The target is a DUF177 domain-containing protein from Verrucomicrobiota.

Target sequence: MKKHLVIDLASLPEEGKSFAGELSQEIFDLPEGDAQPVGPLVYDLWVQRFSSELLLTGTLSAPFEFTCVRTLHPFVQTIHLEGAAVSVEIGREGELDVTEGLREEVLINFPVDPRCEEGDVPQKCEIDSRYLSVDKVPEDGLPTPPRAGSDDRWSALDKLKDQKDQL

Starting nanobody, numbered sequentially: QVQLQESGGGLVQAGGSLRLSCAGSGRGFEYYDLAWFRQAPGKEREFVSSITAIDGVTVYRDSVKGRFTIARDNAANAVYLQMNSLKPEDTAVYYCAALLERIERVYWGQGTQVTVSS

Predicted starting complex, target first:
Amino acid sequence: MKKHLVIDLASLPEEGKSFAGELSQEIFDLPEGDAQPVGPLVYDLWVQRFSSELLLTGTLSAPFEFTCVRTLHPFVQTIHLEGAAVSVEIGREGELDVTEGLREEVLINFPVDPRCEEGDVPQKCEIDSRYLSVDKVPEDGLPTPPRAGSDDRWSALDKLKDQKDQL
Amino acid sequence: QVQLQESGGGLVQAGGSLRLSCAGSGRGFEYYDLAWFRQAPGKEREFVSSITAIDGVTVYRDSVKGRFTIARDNAANAVYLQMNSLKPEDTAVYYCAALLERIERVYWGQGTQVTVSS
């Protein structure tokens, strides 16, 4: 898996160009006590030269393991930016490495106080919360988990099989 | 990034058994849904079995149900496929796959050959 997204300026059309792919989770290189990536940075960007900068707009998505501030248990939350906008200054060279700009954009969007209720698998948060002696989150709100997991998973596997022929 | 490496394939007589292993690497393997696929020569890759990350729910292709068992071991970063009562039509390259649903990306191993002779 690649660790750099490098844009060749000479081959970049004036109107811009689409770039989609992944960057290795190693690009985040976070201290051991911090959140840690559990998958790659997935990007789908329109890249266009604007003045002395490259402007990259589109989506960025990367999953991280956080520690919940309330339960102190680990959980996964995907940081997903639907309207990312990243600017990288163009230097003297004919190509530009935009990796650090993408990394920083994801990091600046981390939750300040990570809470497992907002994570990818809130069902686990409900389990982890059972030992707390606070006024409980209403239990009737819990049925969300069964409808979130299985159908999406099956659709992804079916679509992959149907669309790609040989992934 | 998760990386996957299959092992345990080989030649076996019809009616025999094999156990495939898939070793995962990278942080967060326990958060991935896992599956086995297979591809016979000249045919499309097809689903064999899957196991979810959240609650360990398993699914099997009808033609292998009752003969194959998928299991995961998160402590070992591994998923297994126990294949019993093997038939010649089970001959294929078997692939391990890992999925994080929220990013909708599937990661594949390199494959391991299983050959079932009469």

All structures and binding outcomes here are computed predictions, untested by experiment.

Q: Is Tyr32→Glu with Thr52→Tyr an upgrade over the starting design?

A: No, it is a large predicted downgrade, with no reliable pose. Binder Tyr32 originally hydrogen-bonds to the backbone of target Val38, while Thr52 grazes target Arg153. Losing that bond or adding bulk could be responsible.

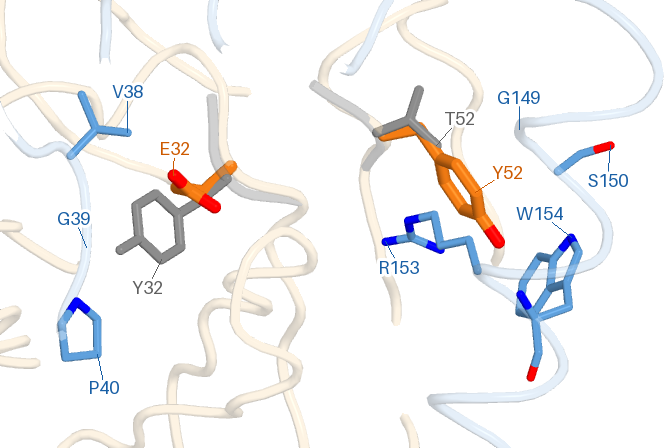
Tyr32→Glu and Thr52→Tyr on the earlier pose, with old side chains gray, new ones orange and target residues, including Val38 and Arg153, blue. In every panel, a dashed line is a polar contact in that particular model; a bond that most other predictions lack is treated as absent in the text.

Q: Would the binder bind better or worse after Leu99→Ile?

A: Much worse, by prediction. Leu99 only brushes target Arg153, and the candidate cannot be placed confidently, so contacts leave this large effect unexplained.

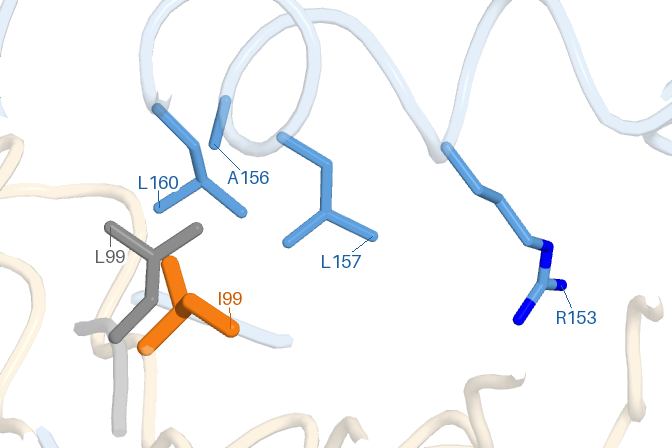
Leu99→Ile near target Arg153 and Leu157.

Q: If the binder carried Thr52→Ser, Val59→Thr and Leu100→Tyr, would binding get stronger?

A: No, it is expected to weaken. Of the original residues, only Leu100 makes firm contact, against target Pro63. Tyrosine may fit poorly there, but the pose is uncertain and no replacement is isolated.

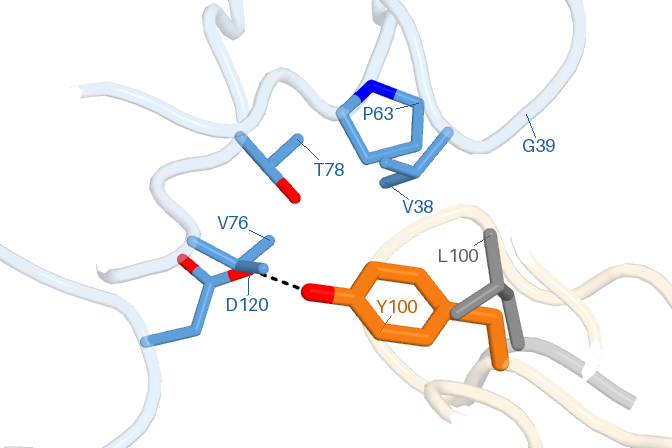
Leu100→Tyr near target Val38 and Pro63.

Q: Does Ser50→Val with Arg105→Leu compromise binding?

A: Yes, predicted binding suffers, and no dependable pose emerges. Leucine cannot keep Arg105's salt bridge to target Glu22, though valine near target Trp154 could also contribute.

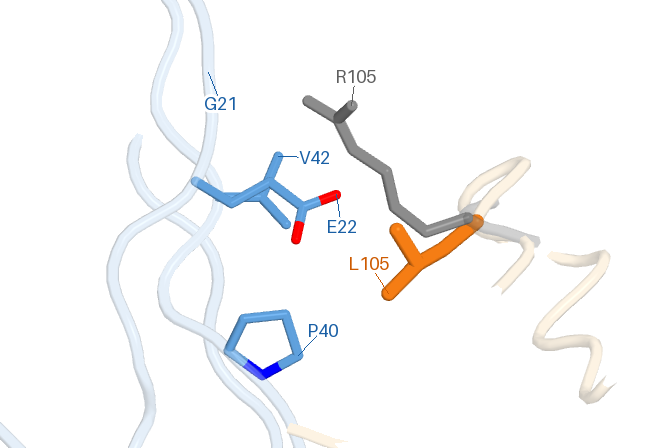
Arg105→Leu on the earlier pose, near target Glu22 and Val42.

Q: Is Leu99→Asp with Arg105→Tyr an upgrade?

A: Yes, it is a predicted upgrade and becomes the best design so far. Where leucine made little contact, Asp99 forms a salt bridge with target Arg153 and rests against Trp154. Tyr105 gives up arginine's salt bridge but lays its ring against target Met1, Glu22 and Pro40. The pose shifts, moving binder Val106 from target Leu160 to Leu157. Either replacement could drive the gain.

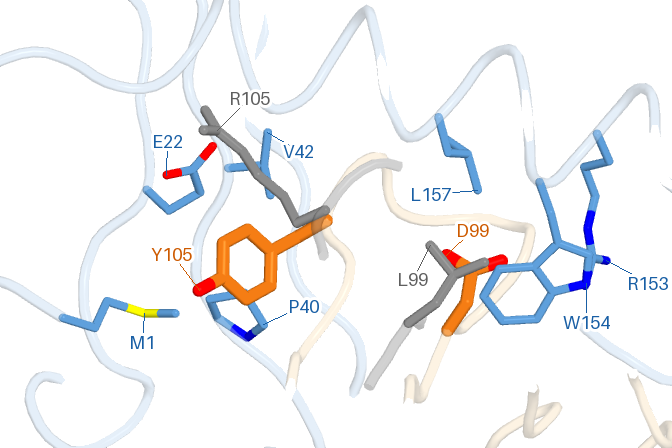
Leu99→Asp and Arg105→Tyr with target Arg153, Trp154, Met1, Glu22 and Pro40.

Q: Would binding be better or worse after adding Leu34→Ser?

A: Better in the model, so serine is kept. Both side chains merely graze target Trp154, but binder Ile103 gains contact with target Ser61 and Ala62, suggesting an indirect effect on loop placement.

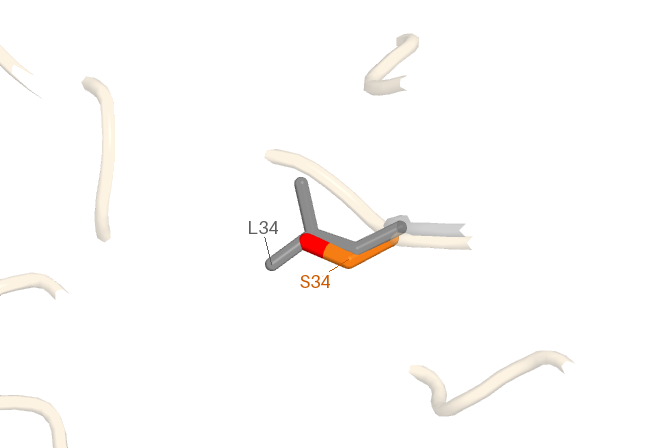
Leu34→Ser, with no target residue near enough to draw.

Q: If the binder carried Ala35→Gly, Thr52→Asp and Arg102→Gly, would binding strengthen?

A: No, it is predicted to weaken sharply, in a different pose. The glycines give up Ala35's contact with target Trp154 and Arg102's salt bridge to target Asp120. Asp52 pairs with target Arg153 but also approaches Asp151, which may repel it.

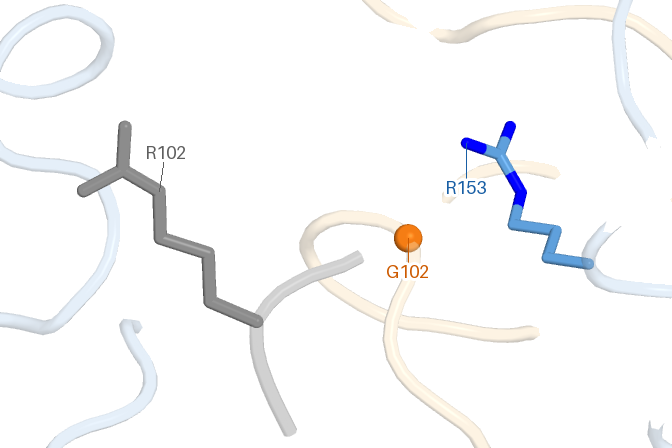
Arg102→Gly near target Arg153, with the old binder laid onto the new pose.

Q: Does Glu101→Val compromise binding?

A: Yes, severely, according to the prediction. Valine sits against target Arg153, which glutamate only skims, while binder Ile103 loses target Ser61 and Ala62. Removing a negative charge near that arginine may matter in this version of the loop.

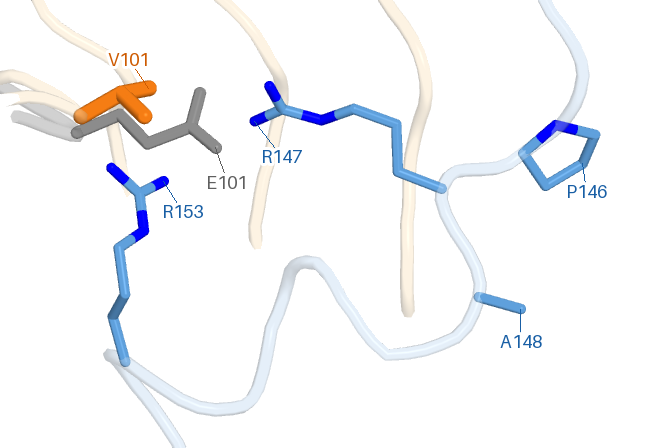
Glu101→Val near target Ala148 and Arg153.

Q: Are Tyr31→Phe, Ser34→Phe and Val106→Ala together an upgrade over the best design so far?

A: No, they are a steep computed downgrade, without a trustworthy pose. Phe31 lacks the hydroxyl for hydrogen bonding to target Glu65, Ala106 offers target Leu157 less surface, and Phe34 adds bulk. Any of these might hurt.

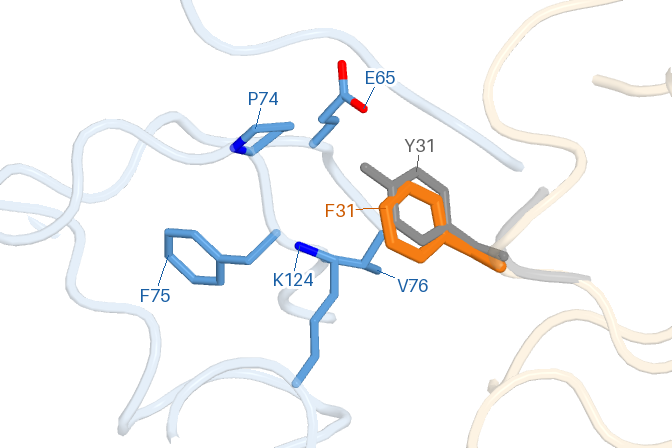
Tyr31→Phe on the earlier pose, near target Glu65 and Val76.

Q: Would the binder fare better or worse after Ile54→Leu, Glu101→Val and Arg102→Gly?

A: Better, by prediction, and all three carry forward. Binder position 54 moves from target Val121 to Gln123 and Lys124, and binder Ala97 gains target Trp154. Val101 and Gly102 touch the target only lightly, and the salt bridge to target Asp120 disappears. Since Val101 alone does badly, its effect evidently depends on context. Perhaps glycine lets the loop accommodate it.

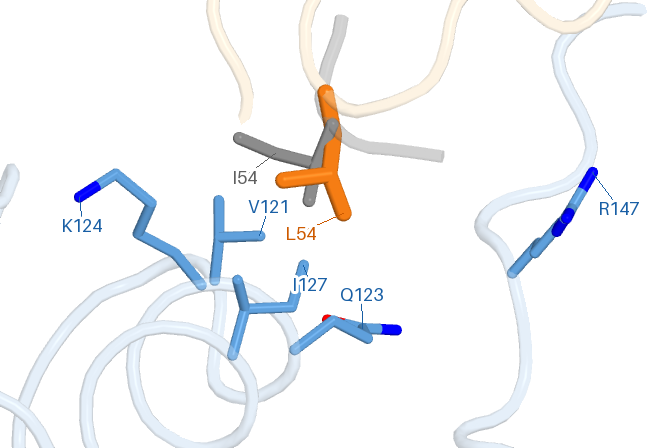
Ile54→Leu near target Val121, Gln123 and Lys124.

Q: If the binder carried Gly28→Ala and Val106→Tyr, would it hold more tightly?

A: No, modelled binding is far weaker, and placement is uncertain. Tyrosine may be too large where Val106 meets target Leu157, or alanine may restrict the binder loop beside target Val38.

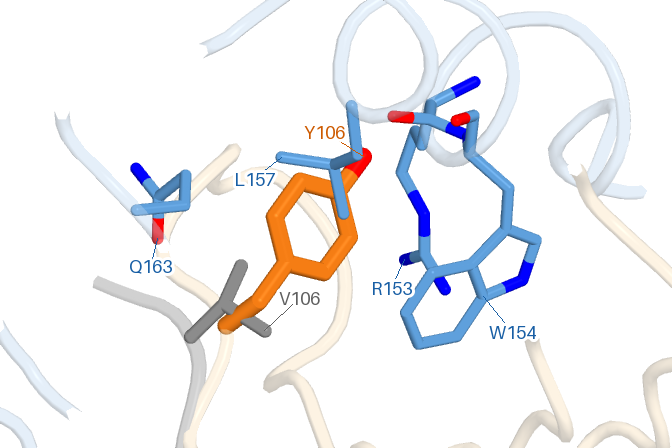
Val106→Tyr on the earlier pose, near target Trp154 and Leu157.

Q: Do Tyr31→Leu, Asp33→Leu and Val59→Gln compromise binding?

A: Yes, the predicted loss is large, with no convincing pose. The leucines cannot reproduce Tyr31's hydrogen bond to target Glu65 or Asp33's salt bridge to target Arg153. These losses seem likelier causes than replacing the lightly engaged Val59.

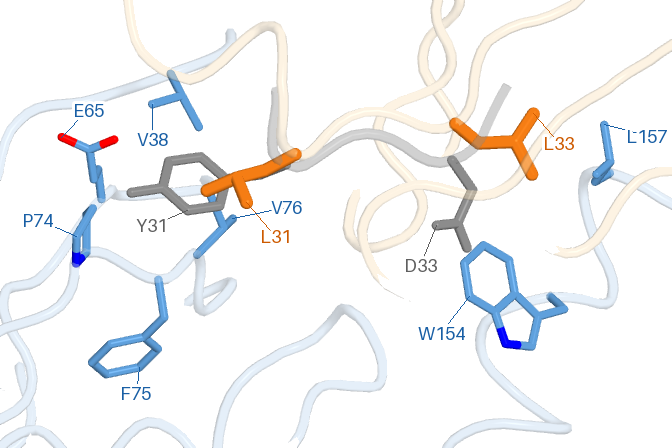
Tyr31→Leu and Asp33→Leu with target Glu65, Val76 and Trp154.

Q: Is Val59→Gln alone an upgrade?

A: No, it is a predicted sideways move and is not kept. Valine skims target Ser150 and Asp151, and glutamine finds no lasting contact. This points to the leucines as the previous candidate's problem.

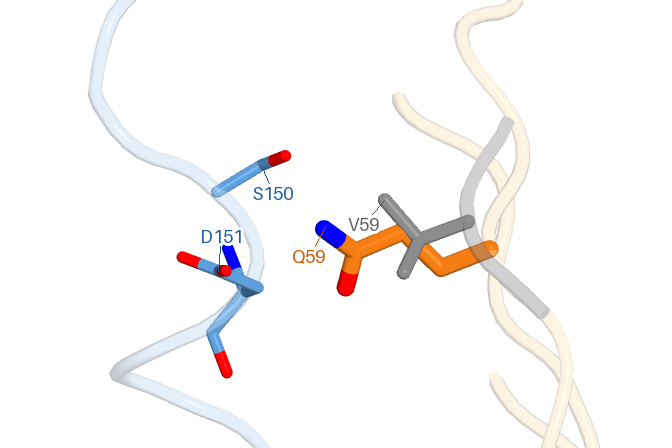
Val59→Gln near target Ser150 and Asp151.

Q: Would binding be better or worse after Arg27→Ser and Asp99→Trp?

A: Worse, the model suggests. Arg27's salt bridge to target Glu32 and Asp99's to target Arg153 both vanish. Trp99 lies against target Trp154 and Leu157, and the shifted pose brings other contacts, but these apparently fail to compensate.

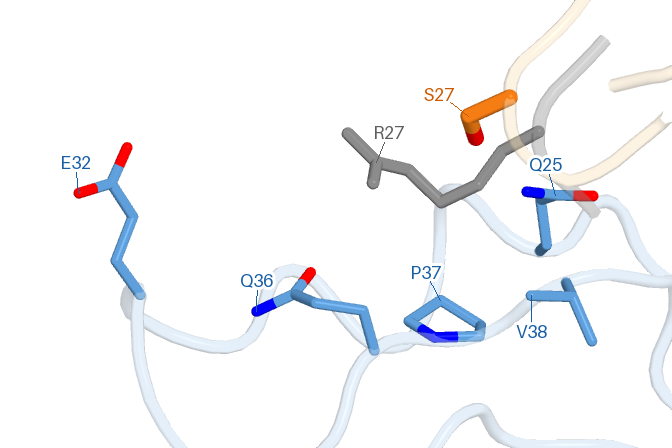
Arg27→Ser near target Glu32 and Gln36.

Q: If the binder carried Ala35→Gly and Val59→Gln, would binding get stronger?

A: No, it is expected to stay about the same, so neither is kept. Gly35 loosens contact with target Trp154, while Gln59 stays marginal. Alanine's methyl group seems dispensable here.

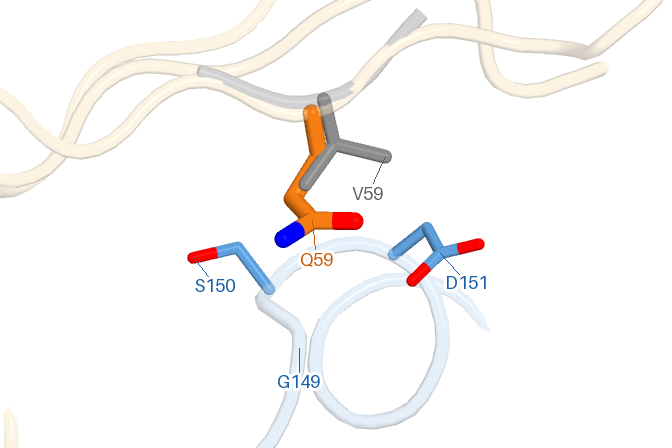
Val59→Gln near target Gly149, Ser150 and Asp151.

Q: Which candidate is best overall?

A: The one combining Leu34→Ser, Ile54→Leu, Leu99→Asp, Glu101→Val, Arg102→Gly and Arg105→Tyr. It has a confidently modelled interface and is predicted to bind far better than the starting design.

Final sequence: QVQLQESGGGLVQAGGSLRLSCAGSGRGFEYYDSAWFRQAPGKEREFVSSITALDGVTVYRDSVKGRFTIARDNAANAVYLQMNSLKPEDTAVYYCAADLVGIEYVYWGQGTQVTVSS

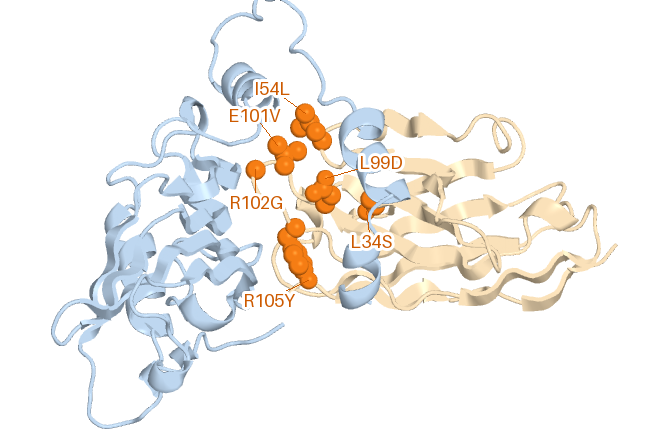
The final complex, with the target pale blue, the binder pale orange and side chains that differ from the start as orange spheres.

Q: What does this target want from a binder?

A: The predictions favor acidic side chains at binder positions 33 and 99, pairing with target Arg153. Next to that charge, target Trp154 and Leu157 take a largely hydrophobic cover from binder Phe37, Phe47, Val106 and Trp108.

Elsewhere they favor tyrosines, which offer both a broad ring and a hydroxyl. Binder Tyr31 hydrogen-bonds to target Glu65 and binder Tyr32 to the backbone of target Val38, while binder Tyr105 and Tyr107 cover target Met1 and Pro40. The binder's aliphatic Leu100 and Ile103 meet target Pro63, and its Arg27 pairs with target Glu32.

Serine is preferred to leucine at binder position 34 despite little contact, and glutamine at 59 changes little. Binder Leu54, Val101 and Gly102 are supported only as a set. The predictions argue against Ile99 and against Val101 alone. Less certainly, because those replacements come in groups, they also disfavor removing the acids facing target Arg153, replacing the tyrosines at 31 and 32, and adding bulk at 100 or 106.